Client: What is the target?

Consultant: It is a DUF7344 domain-containing protein from Haladaptatus, possibly just one domain of it. The site is a charged helical surface with an adjoining strand and loops. Every structure and binding effect here is computed, not measured.

Client: The target sequence is: MSSDSTDLPRTGTNSIGSDDLDTLMELLADHRRRYALYYLRKQESEVEIDELASRIAEWDSDDRERILTELRHKHLPKMEEVGIIERDGDEVRREDTNDPIDRYLDIAGEVEKLP

The starting antibody Fv is: VH: EVKLEESGGGLVQPGGSMKLSCAASGFKLSSYGTDWVRQSPEKGLEWVAEIYNSKDESAIHYAESVKGRFTVSRDDSKSSVYLQMNSLRAEDTGIYYCSGYDGRYWGQGTLVTVSA VL: QVVLTQSPGIMSASPGEKVTITCSASSSADNVYWFQQKPGTSPKLWIYSADSLASGVPARFRGSGSGTSYSLTISRMEAEDAATYYCQQIDPDTYTFGGGTKLEIK

Backbone model:
């Protein structure tokens, strides 16, 4: 396990406790973090941060440069701390987890009418 | 161990030029934004410039007070970021820090004094 | 042009006191960072993304806020918390620092 100064603990693989679920729900409470995850879970490989910003802008009413700034300095840091993504260079990927996150994203995506 | 180290500061006359360097080790400059931040007793901390991706000019930003006078650049092969300062003014005096990885790493700072 | 106003500029607190430092933006901000700095040292990231504690920051610290109003709160002041605290707005083309709040122990 070699990580670049960011050693984010992951929650247990056999169960998810109340605090871990609270952390997941807090993460999902922001629509741009959900949009990022909707896109990332469909990718088999890393995604450039610039590409991620462009895809989110297709679903959001704000401009791409504002979304890019938020991703770089607000959203990706929060998501990385929780361990749901990993950054490598200008690329980001969703980490594989045993979390029920995809079930919550399915429901949220259905409600938001997003793929 | 992550380390950032600034160098190149010193005394310079108004109107002069100076180039600061920030050398990084244990930290991948190409992956994370790097900022120059300066500090003076009168103004406290003052953001100067950001360089996030050396291939994309849109990822380079400057504070209004330094636009047109300062240029930030990076050389990933030397794990270094640079701040070229031209047309220096007395109000540019301060300790100059480089900072990386969303503000998680800071160097020790290098003093720049602009005085006649 | 965005201006960040920190309040108060200087304050003192006794051990165990609750401390609140505020950061007000002249226009809506999307994101605020907080930094701690002690004399003779470099700044340290303390709170990022408005409300997330940086690694190693004691749980007595809390960040909160949105829009134009942000705060850093210490639930119980400790002597080691004496420092200057800076907020920084993170917005496209605007990474302005506040003027700082010097927090002293009584």
């Amino acid at each position: 396990m070699s990580s670049d100064s960011t050693d984010l603990p992951r929650t247990g693989t056999n169960s998810i406790g109340s605090d871990d679920l609270d952390t997941l729900m807090e993460l999902l409470a922001d629509h741009r973090r959900r949009y990022a995850l909707y896109y990332l879970r469909k990718q088999e490989s890393e995604v450039e941060i610039d590409e991620l910003a462009s895809r989110i802008a297709e679903w959001d009413s704000d401009d791409r440069e504002r979304i890019l700034t938020e991703l770089r300095h607000k959203h990706l840091p929060k998501m990385e701390e929780v361990g749901i993504i990993e950054r490598d260079g200008d690329e980001v990927r969703r980490e594989d987890t045993n979390d029920p996150i995809d079930r919550y994203l399915d429901i949220a995506g259905e409600v938001e009418k997003l793929p | 161990e992550v380390k950032l180290e600034e160098s190149g500061g010193g005394l310079v006359q108004p109107g002069g030029s100076m180039k600061l360097s920030c050398a990084a080790s244990g930290f991948k400059l190409s992956s994370y934004g790097t900022d120059w931040v300066r500090q003076s007793p009168e103004k406290g901390l003052e953001w100067v410039a950001e360089i996030y991706n050396s291939k994309d000019e849109s990822a380079i930003h400057y504070a209004e007070s330094v636009k047109g006078r300062f240029t930030v650049s990076r050389d990933d092969s030397k794990s270094s970021v640079y701040l070229q300062m031209n047309s220096l003014r007395a109000e540019d005096t301060g300790i100059y820090y480089c900072s990386g990885y969303d503000g998680r790493y800071w160097g020790q700072g290098t003093l720049v004094t602009v005085s006649a | 042009q965005v201006v960040l106003t920190q309040s108060p500029g200087i304050m003192s607190a006794s051990p165990g006191e609750k401390v609140t430092i505020t950061c007000s933006a002249s226009s809506s901000a999307d994101n605020v960072y907080w930094f701690q700095q002690k004399p003779g040292t470099s700044p340290k990231l303390w709170i990022y993304s408005a409300d997330s504690l940086a690694s190693g920051v004691p749980a007595r610290f809390r960040g909160s806020g949105s829009g134009t109003s942000y705060s850093l709160t210490i639930s119980r002041m400790e002597a080691e918390d004496a420092a200057t605290y800076y907020c920084q707005q993170i917005d496209p083309d605007t990474y302005t620092f506040g003027g700082g709040t010097k927090l002293e122990i009584k």

How do you label residues?

Consultant: Numbering is sequential along each chain. Antibody residues are marked heavy or light, and unmarked ones are the target's.

Client: In the model, does changing heavy tyrosine 52 to isoleucine and light serine 49 to glutamate tighten or loosen the complex?

Consultant: It loosens the modelled complex, so the start remains the current lead. Heavy Tyr52 in CDR-H2 rests against Arg72, while light Ser49 in CDR-L2 hydrogen-bonds to the Lys74 backbone. The mutant has no reliable pose, leaving the cause unclear.

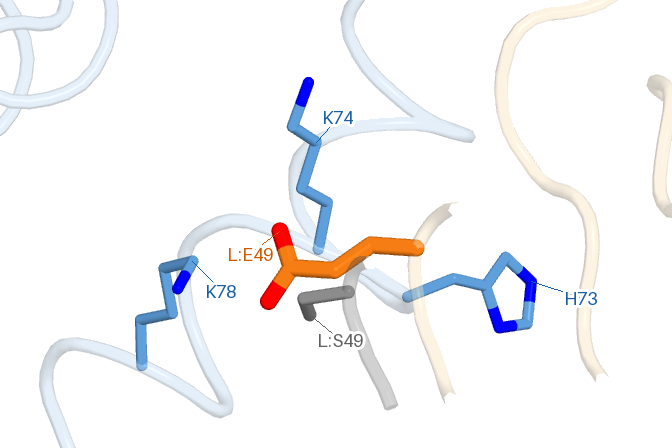
Light serine 49 to glutamate near His73, Lys74 and Lys78, with old side chains gray, new ones orange and target residues blue. Each close-up shows one of several predicted models, with close polar atoms joined by dashes; some don't hold up in repeat predictions, and the text doesn't count them.

Client: If I change light serine 52 to alanine and light proline 92 to valine, does binding go down?

Consultant: No, predicted binding goes up, and this becomes the current lead. Light Ala52 gives up a hydrogen bond to Lys78. In CDR-L3, light Val92 keeps proline's contact with Arg66 but loses Thr69. These contacts don't explain the gain.

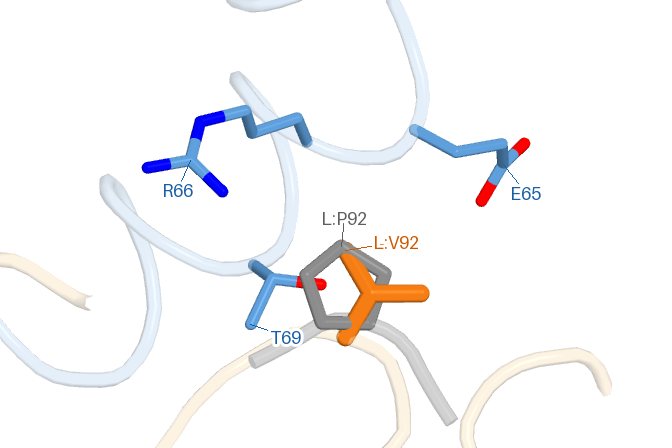
Light proline 92 to valine near Glu65, Arg66 and Thr69.

Client: Is the mutant with heavy arginine 104 to threonine and light tyrosine 33 to leucine worse at binding than the current lead?

Consultant: Yes, it is predicted to be far worse. Heavy Arg104 sits near the like-charged Arg87, and light Tyr33 in CDR-L1 hydrogen-bonds to the His73 backbone. Leucine's side chain cannot make that bond, which may matter, but the mutant's placement is too uncertain to tell.

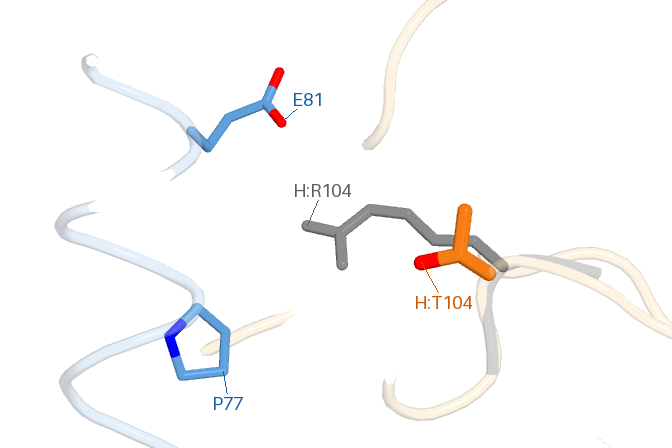
Heavy arginine 104 to threonine, overlaid on the earlier pose, near Pro77 and Glu81.

Client: Are heavy aspartate 56 to serine and light aspartate 30 to leucine likely to hurt the interaction?

Consultant: Yes, together they likely hurt it, and neither is kept. Heavy Ser56 escapes repulsion from Asp50 but forfeits a salt bridge to Arg72. Light Leu30 replaces a charge near Glu70 with packing against Arg66 and Thr69, losing a backbone hydrogen bond to Lys74. Heavy Glu50 also loses its bond to His73.

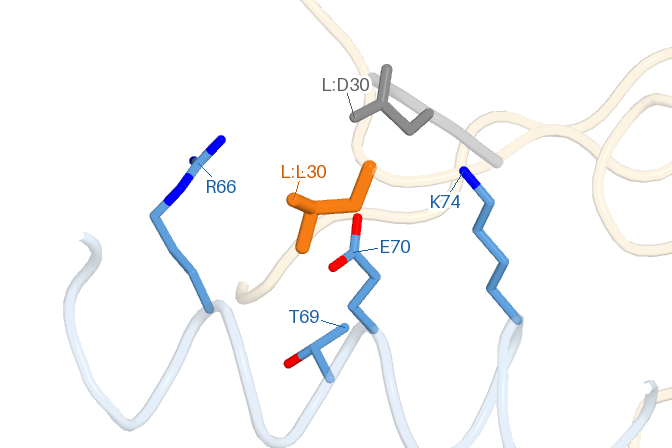
Light aspartate 30 to leucine near Arg66, Thr69, Glu70 and Lys74.

Client: Does heavy aspartate 56 to serine with heavy tyrosine 101 to histidine tighten or loosen the complex?

Consultant: It tightens the modelled complex and becomes the current lead. Here heavy Ser56 hydrogen-bonds to Asp50, which the aspartate would repel. In CDR-H3, heavy His101 bonds to Glu80, which the tyrosine only grazes. Heavy Ser31 and heavy Ser54 gain bonds to Asp88 and Asp90. Hydrogen-bond donors seem to suit these acids.

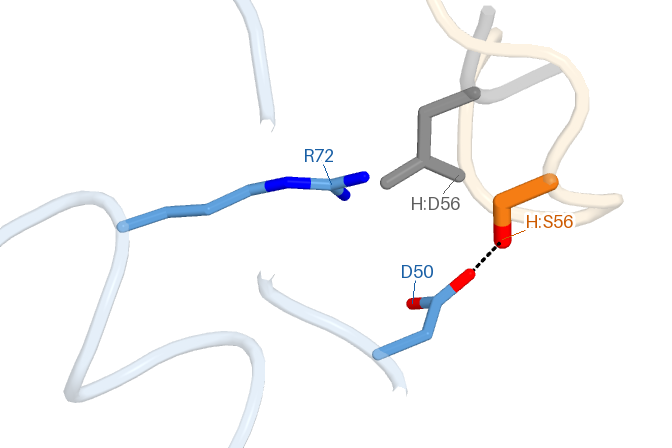
Heavy aspartate 56 to serine near Asp50 and Arg72.

Client: If I introduce heavy aspartate 102 to glutamate, light aspartate 30 to leucine and light asparagine 31 to serine, does binding go down?

Consultant: No, it is predicted to rise, so all three join the current lead. Heavy Glu102 keeps the Arg87 salt bridge. Light Leu30 lies against Arg66, Thr69 and Glu70, removing an acid-acid pairing. Light Ser31 retains the bond to the His73 backbone and adds packing there. Leucine has now featured in both a loss and a gain, so context appears to matter.

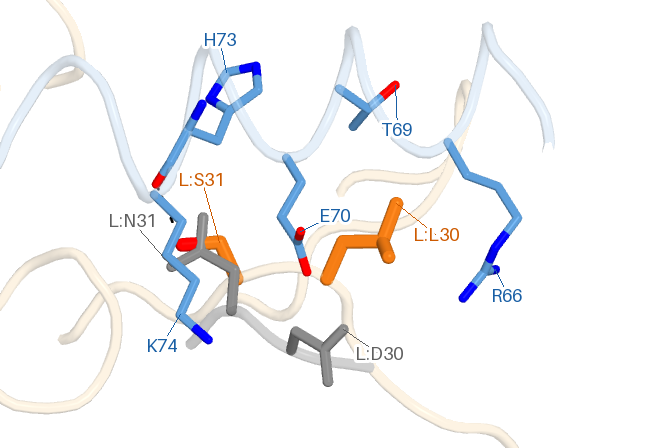
Light aspartate 30 to leucine and light asparagine 31 to serine near Arg66, Glu70, His73 and Lys74.

Client: Is the mutant with heavy asparagine 53 to serine, light serine 49 to aspartate and light alanine 52 to serine worse than the current lead?

Consultant: Yes, its predicted binding is worse. Heavy position 53 makes little contact either way. Light Asp49 forms salt bridges with Lys74 and Lys78, and light Ser52 bonds to Lys78, but the bond to the Lys74 backbone disappears. Packing against Asp88 and Asp90 also goes, perhaps outweighing the new charge pairs.

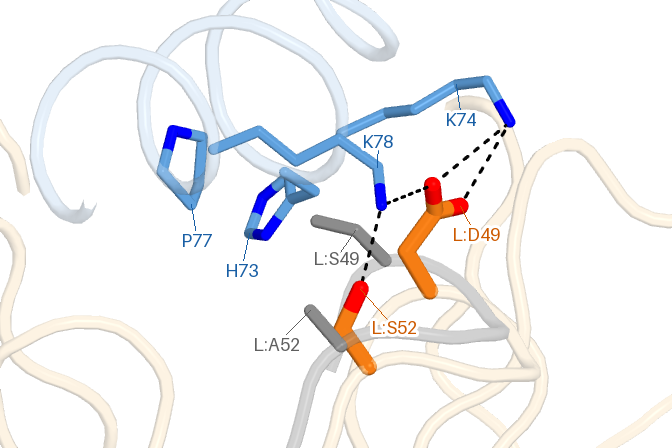
Light serine 49 to aspartate and light alanine 52 to serine near Lys74 and Lys78.

Client: Are light serine 49 to asparagine and light aspartate 51 to isoleucine likely to hurt the interaction?

Consultant: Yes, the prediction is a large loss. Light Asn49 keeps the Lys74 backbone bond but no longer packs against Lys78. Light Ile51 removes a charge near Glu26 along with the salt bridge to Lys78. The weakened hold on that lysine is a plausible cause.

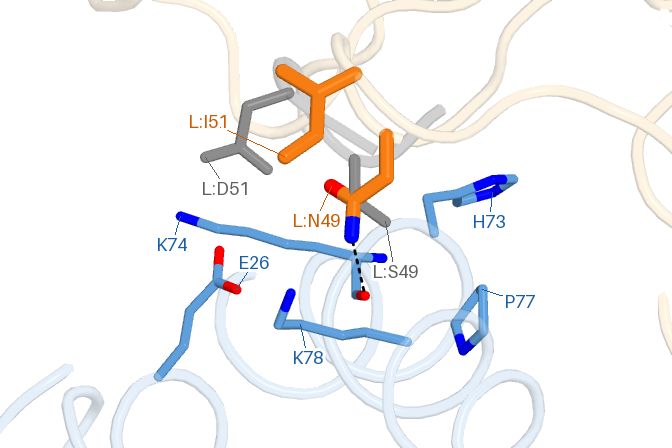
Light serine 49 to asparagine and light aspartate 51 to isoleucine near Glu26, Lys74 and Lys78.

Client: Do heavy glutamate 50 to tyrosine, heavy glutamate 102 to glutamine and light tyrosine 33 to asparagine tighten or loosen the complex?

Consultant: They loosen it in the model, so the current lead stands. Heavy Tyr50 gains packing against His73, but light Asn33 loses tyrosine's packing and hydrogen bond there. Neutral heavy Gln102 cannot form the Arg87 salt bridge. Either loss could be responsible.

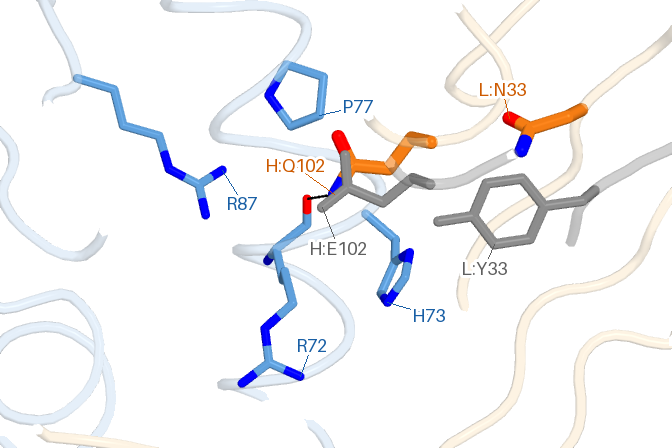
Heavy glutamate 102 to glutamine and light tyrosine 33 to asparagine near His73 and Arg87.

Client: If I change heavy asparagine 53 to isoleucine and heavy serine 54 to arginine, does binding go down?

Consultant: No, predicted binding goes up, making this the current lead. Heavy Ile53 settles against Gly89 and Asp90, which asparagine only brushes. Heavy Arg54 trades serine's bond to Asp90 for salt bridges with Asp50 and Glu65, plus packing against Leu68. A long, positive side chain seems well matched to this acidic patch, though the pair shares the credit.

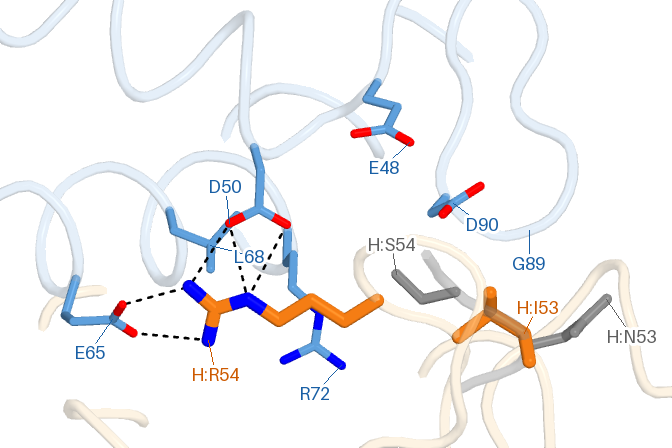
Heavy serine 54 to arginine and heavy asparagine 53 to isoleucine near Asp50, Glu65, Leu68, Gly89 and Asp90.

Client: Is the mutant with heavy lysine 28 to threonine and light aspartate 93 to asparagine worse than the current lead?

Consultant: No, their predicted binding is comparable, and the edits are not kept. Neither position makes lasting contact with the target before or after.

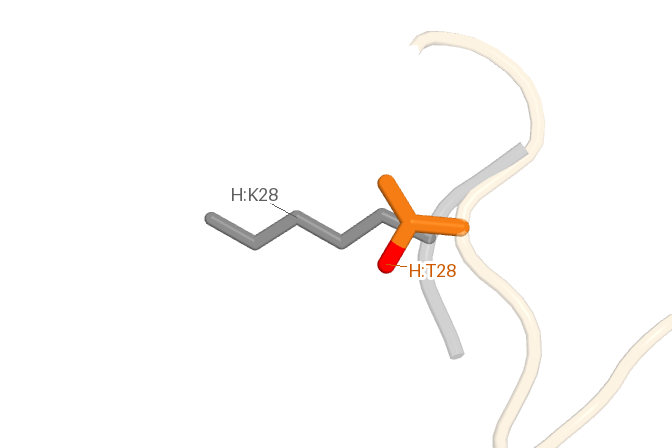
Heavy lysine 28 to threonine, with no target residue close enough to draw.

Client: Are heavy glycine 103 to serine and light alanine 52 to serine likely to hurt the interaction?

Consultant: No, it probably stays about the same, as does the current lead. Heavy position 103 has no stable contact either way. Light Ser52 swaps packing against Lys78 for a hydrogen bond, apparently an even exchange.

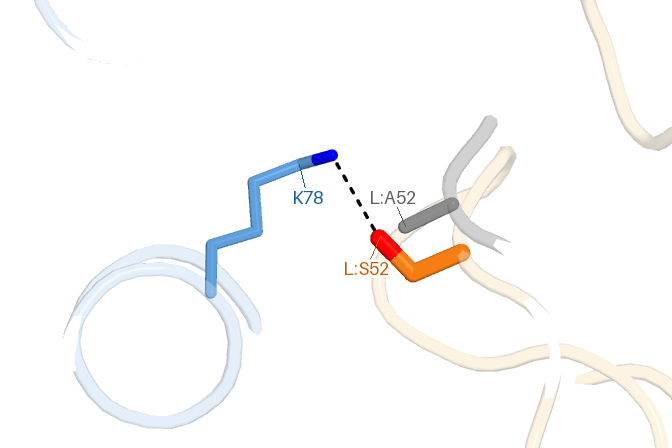
Light alanine 52 to serine near Lys78.

Client: Do heavy isoleucine 53 to serine, heavy glutamate 57 to serine and light serine 49 to aspartate tighten or loosen the complex?

Consultant: They loosen the modelled complex. Heavy Ser53 loses contact with Gly89, while heavy position 57 remains unengaged. Light Asp49 again exchanges the Lys74 backbone bond for two salt bridges, and light Ser31 loses its hold on His73. Opposite charges apparently do not guarantee a gain.

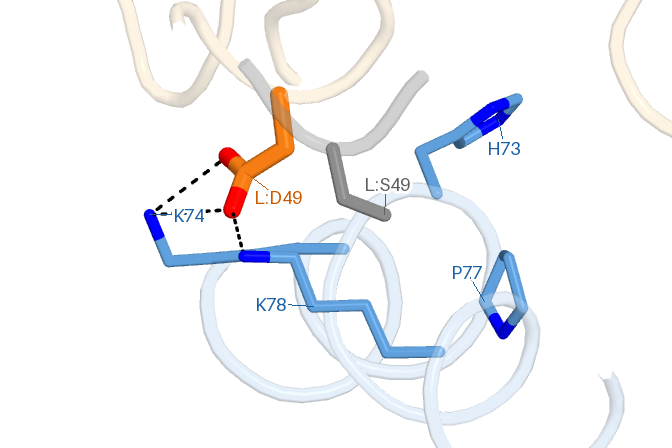
Light serine 49 to aspartate near His73, Lys74 and Lys78.

Client: If I revert heavy isoleucine 53 to asparagine and light valine 92 to proline, does binding go down?

Consultant: Yes, predicted binding drops sharply. Heavy Asn53 gives up the packing against Gly89 and Asp90, and neighboring heavy Arg54 loses Leu68. Light Pro92 touches Arg66 and Thr69 rather than Glu65 and Arg66. At least one of these branched residues probably helps seat its loop.

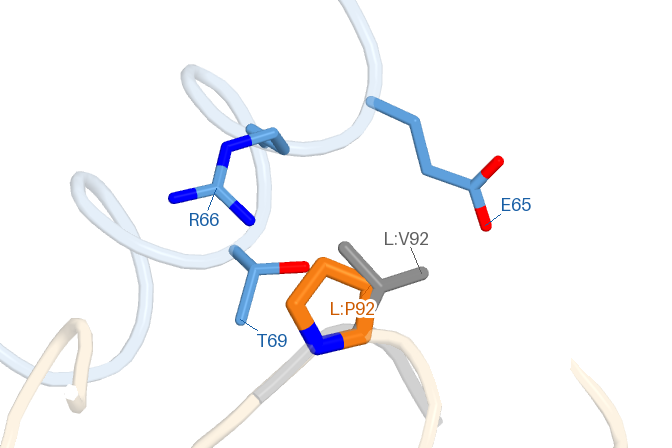
Light valine 92 to proline near Glu65, Arg66 and Thr69.

Client: Is the mutant with heavy serine 30 to threonine and heavy tyrosine 52 to leucine worse than the current lead?

Consultant: Yes, it is predicted to bind worse. Heavy Thr30 loses only faint contacts with Asp88 and Gly89. Heavy Leu52 still rests against Arg72, but heavy Glu50 loses its salt bridge to that arginine, and packing against Asp90 and Leu68 goes. The aromatic ring may help organize CDR-H2.

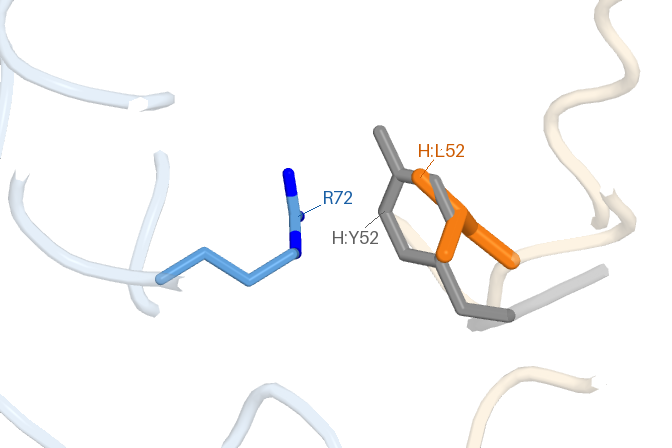
Heavy tyrosine 52 to leucine near Arg72.

Client: Are heavy glutamate 102 to aspartate and light tyrosine 95 to glutamine likely to hurt the interaction?

Consultant: No, it probably stays about the same, and the current lead stands. Either acid at heavy position 102 pairs with Arg87. Light Gln95 loses tyrosine's hydrogen bond to Arg72 at little apparent cost.

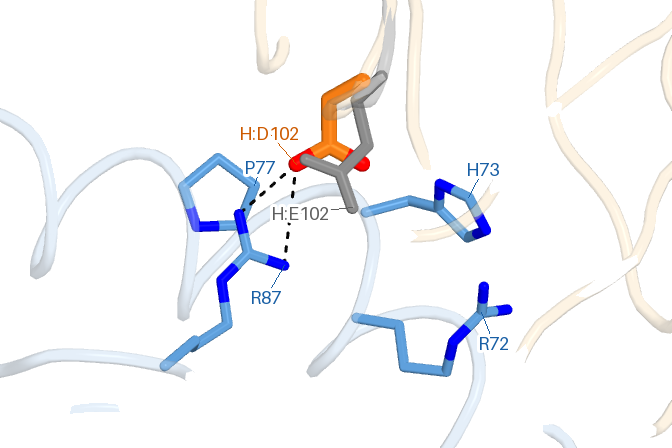
Heavy glutamate 102 to aspartate near Arg72, His73 and Arg87.

Client: Which design is best overall?

Consultant: The current lead, which is predicted to bind far better than the start and has a confidently modelled interface. It carries heavy Ile53, Arg54, Ser56, His101 and Glu102, and light Leu30, Ser31, Ala52 and Val92.

Its sequence is: VH: EVKLEESGGGLVQPGGSMKLSCAASGFKLSSYGTDWVRQSPEKGLEWVAEIYIRKSESAIHYAESVKGRFTVSRDDSKSSVYLQMNSLRAEDTGIYYCSGHEGRYWGQGTLVTVSA VL: QVVLTQSPGIMSASPGEKVTITCSASSSALSVYWFQQKPGTSPKLWIYSADALASGVPARFRGSGSGTSYSLTISRMEAEDAATYYCQQIDVDTYTFGGGTKLEIK

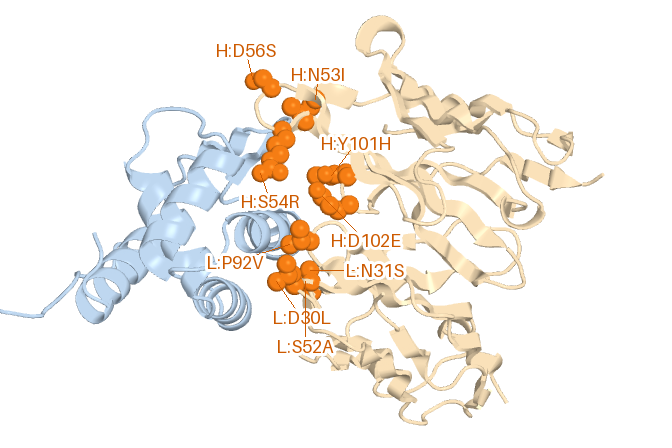
The final complex, with the target pale blue, the binder pale orange and changed side chains as orange spheres.

Client: What does this target want from a binder?

Consultant: Because the edits come in groups, single-position lessons are inferences. On the heavy chain, the predictions favor an aromatic at 52 against Arg72, a branched hydrophobe at 53 against Gly89 and Asp90, and arginine at 54 reaching Asp50 and Glu65. They also favor a small neutral residue at 56, a donor at 101 for Glu80 and an acid at 102 for Arg87.

On the light chain, they favor hydrophobes at 30 and 92 against Arg66, serine at 31 and tyrosine at 33 around His73, serine at 49 for the Lys74 backbone and aspartate at 51 for Lys78. They argue against acids at light 49, removing the rings at heavy 52 or light 33, and neutralizing light 51 or heavy 102.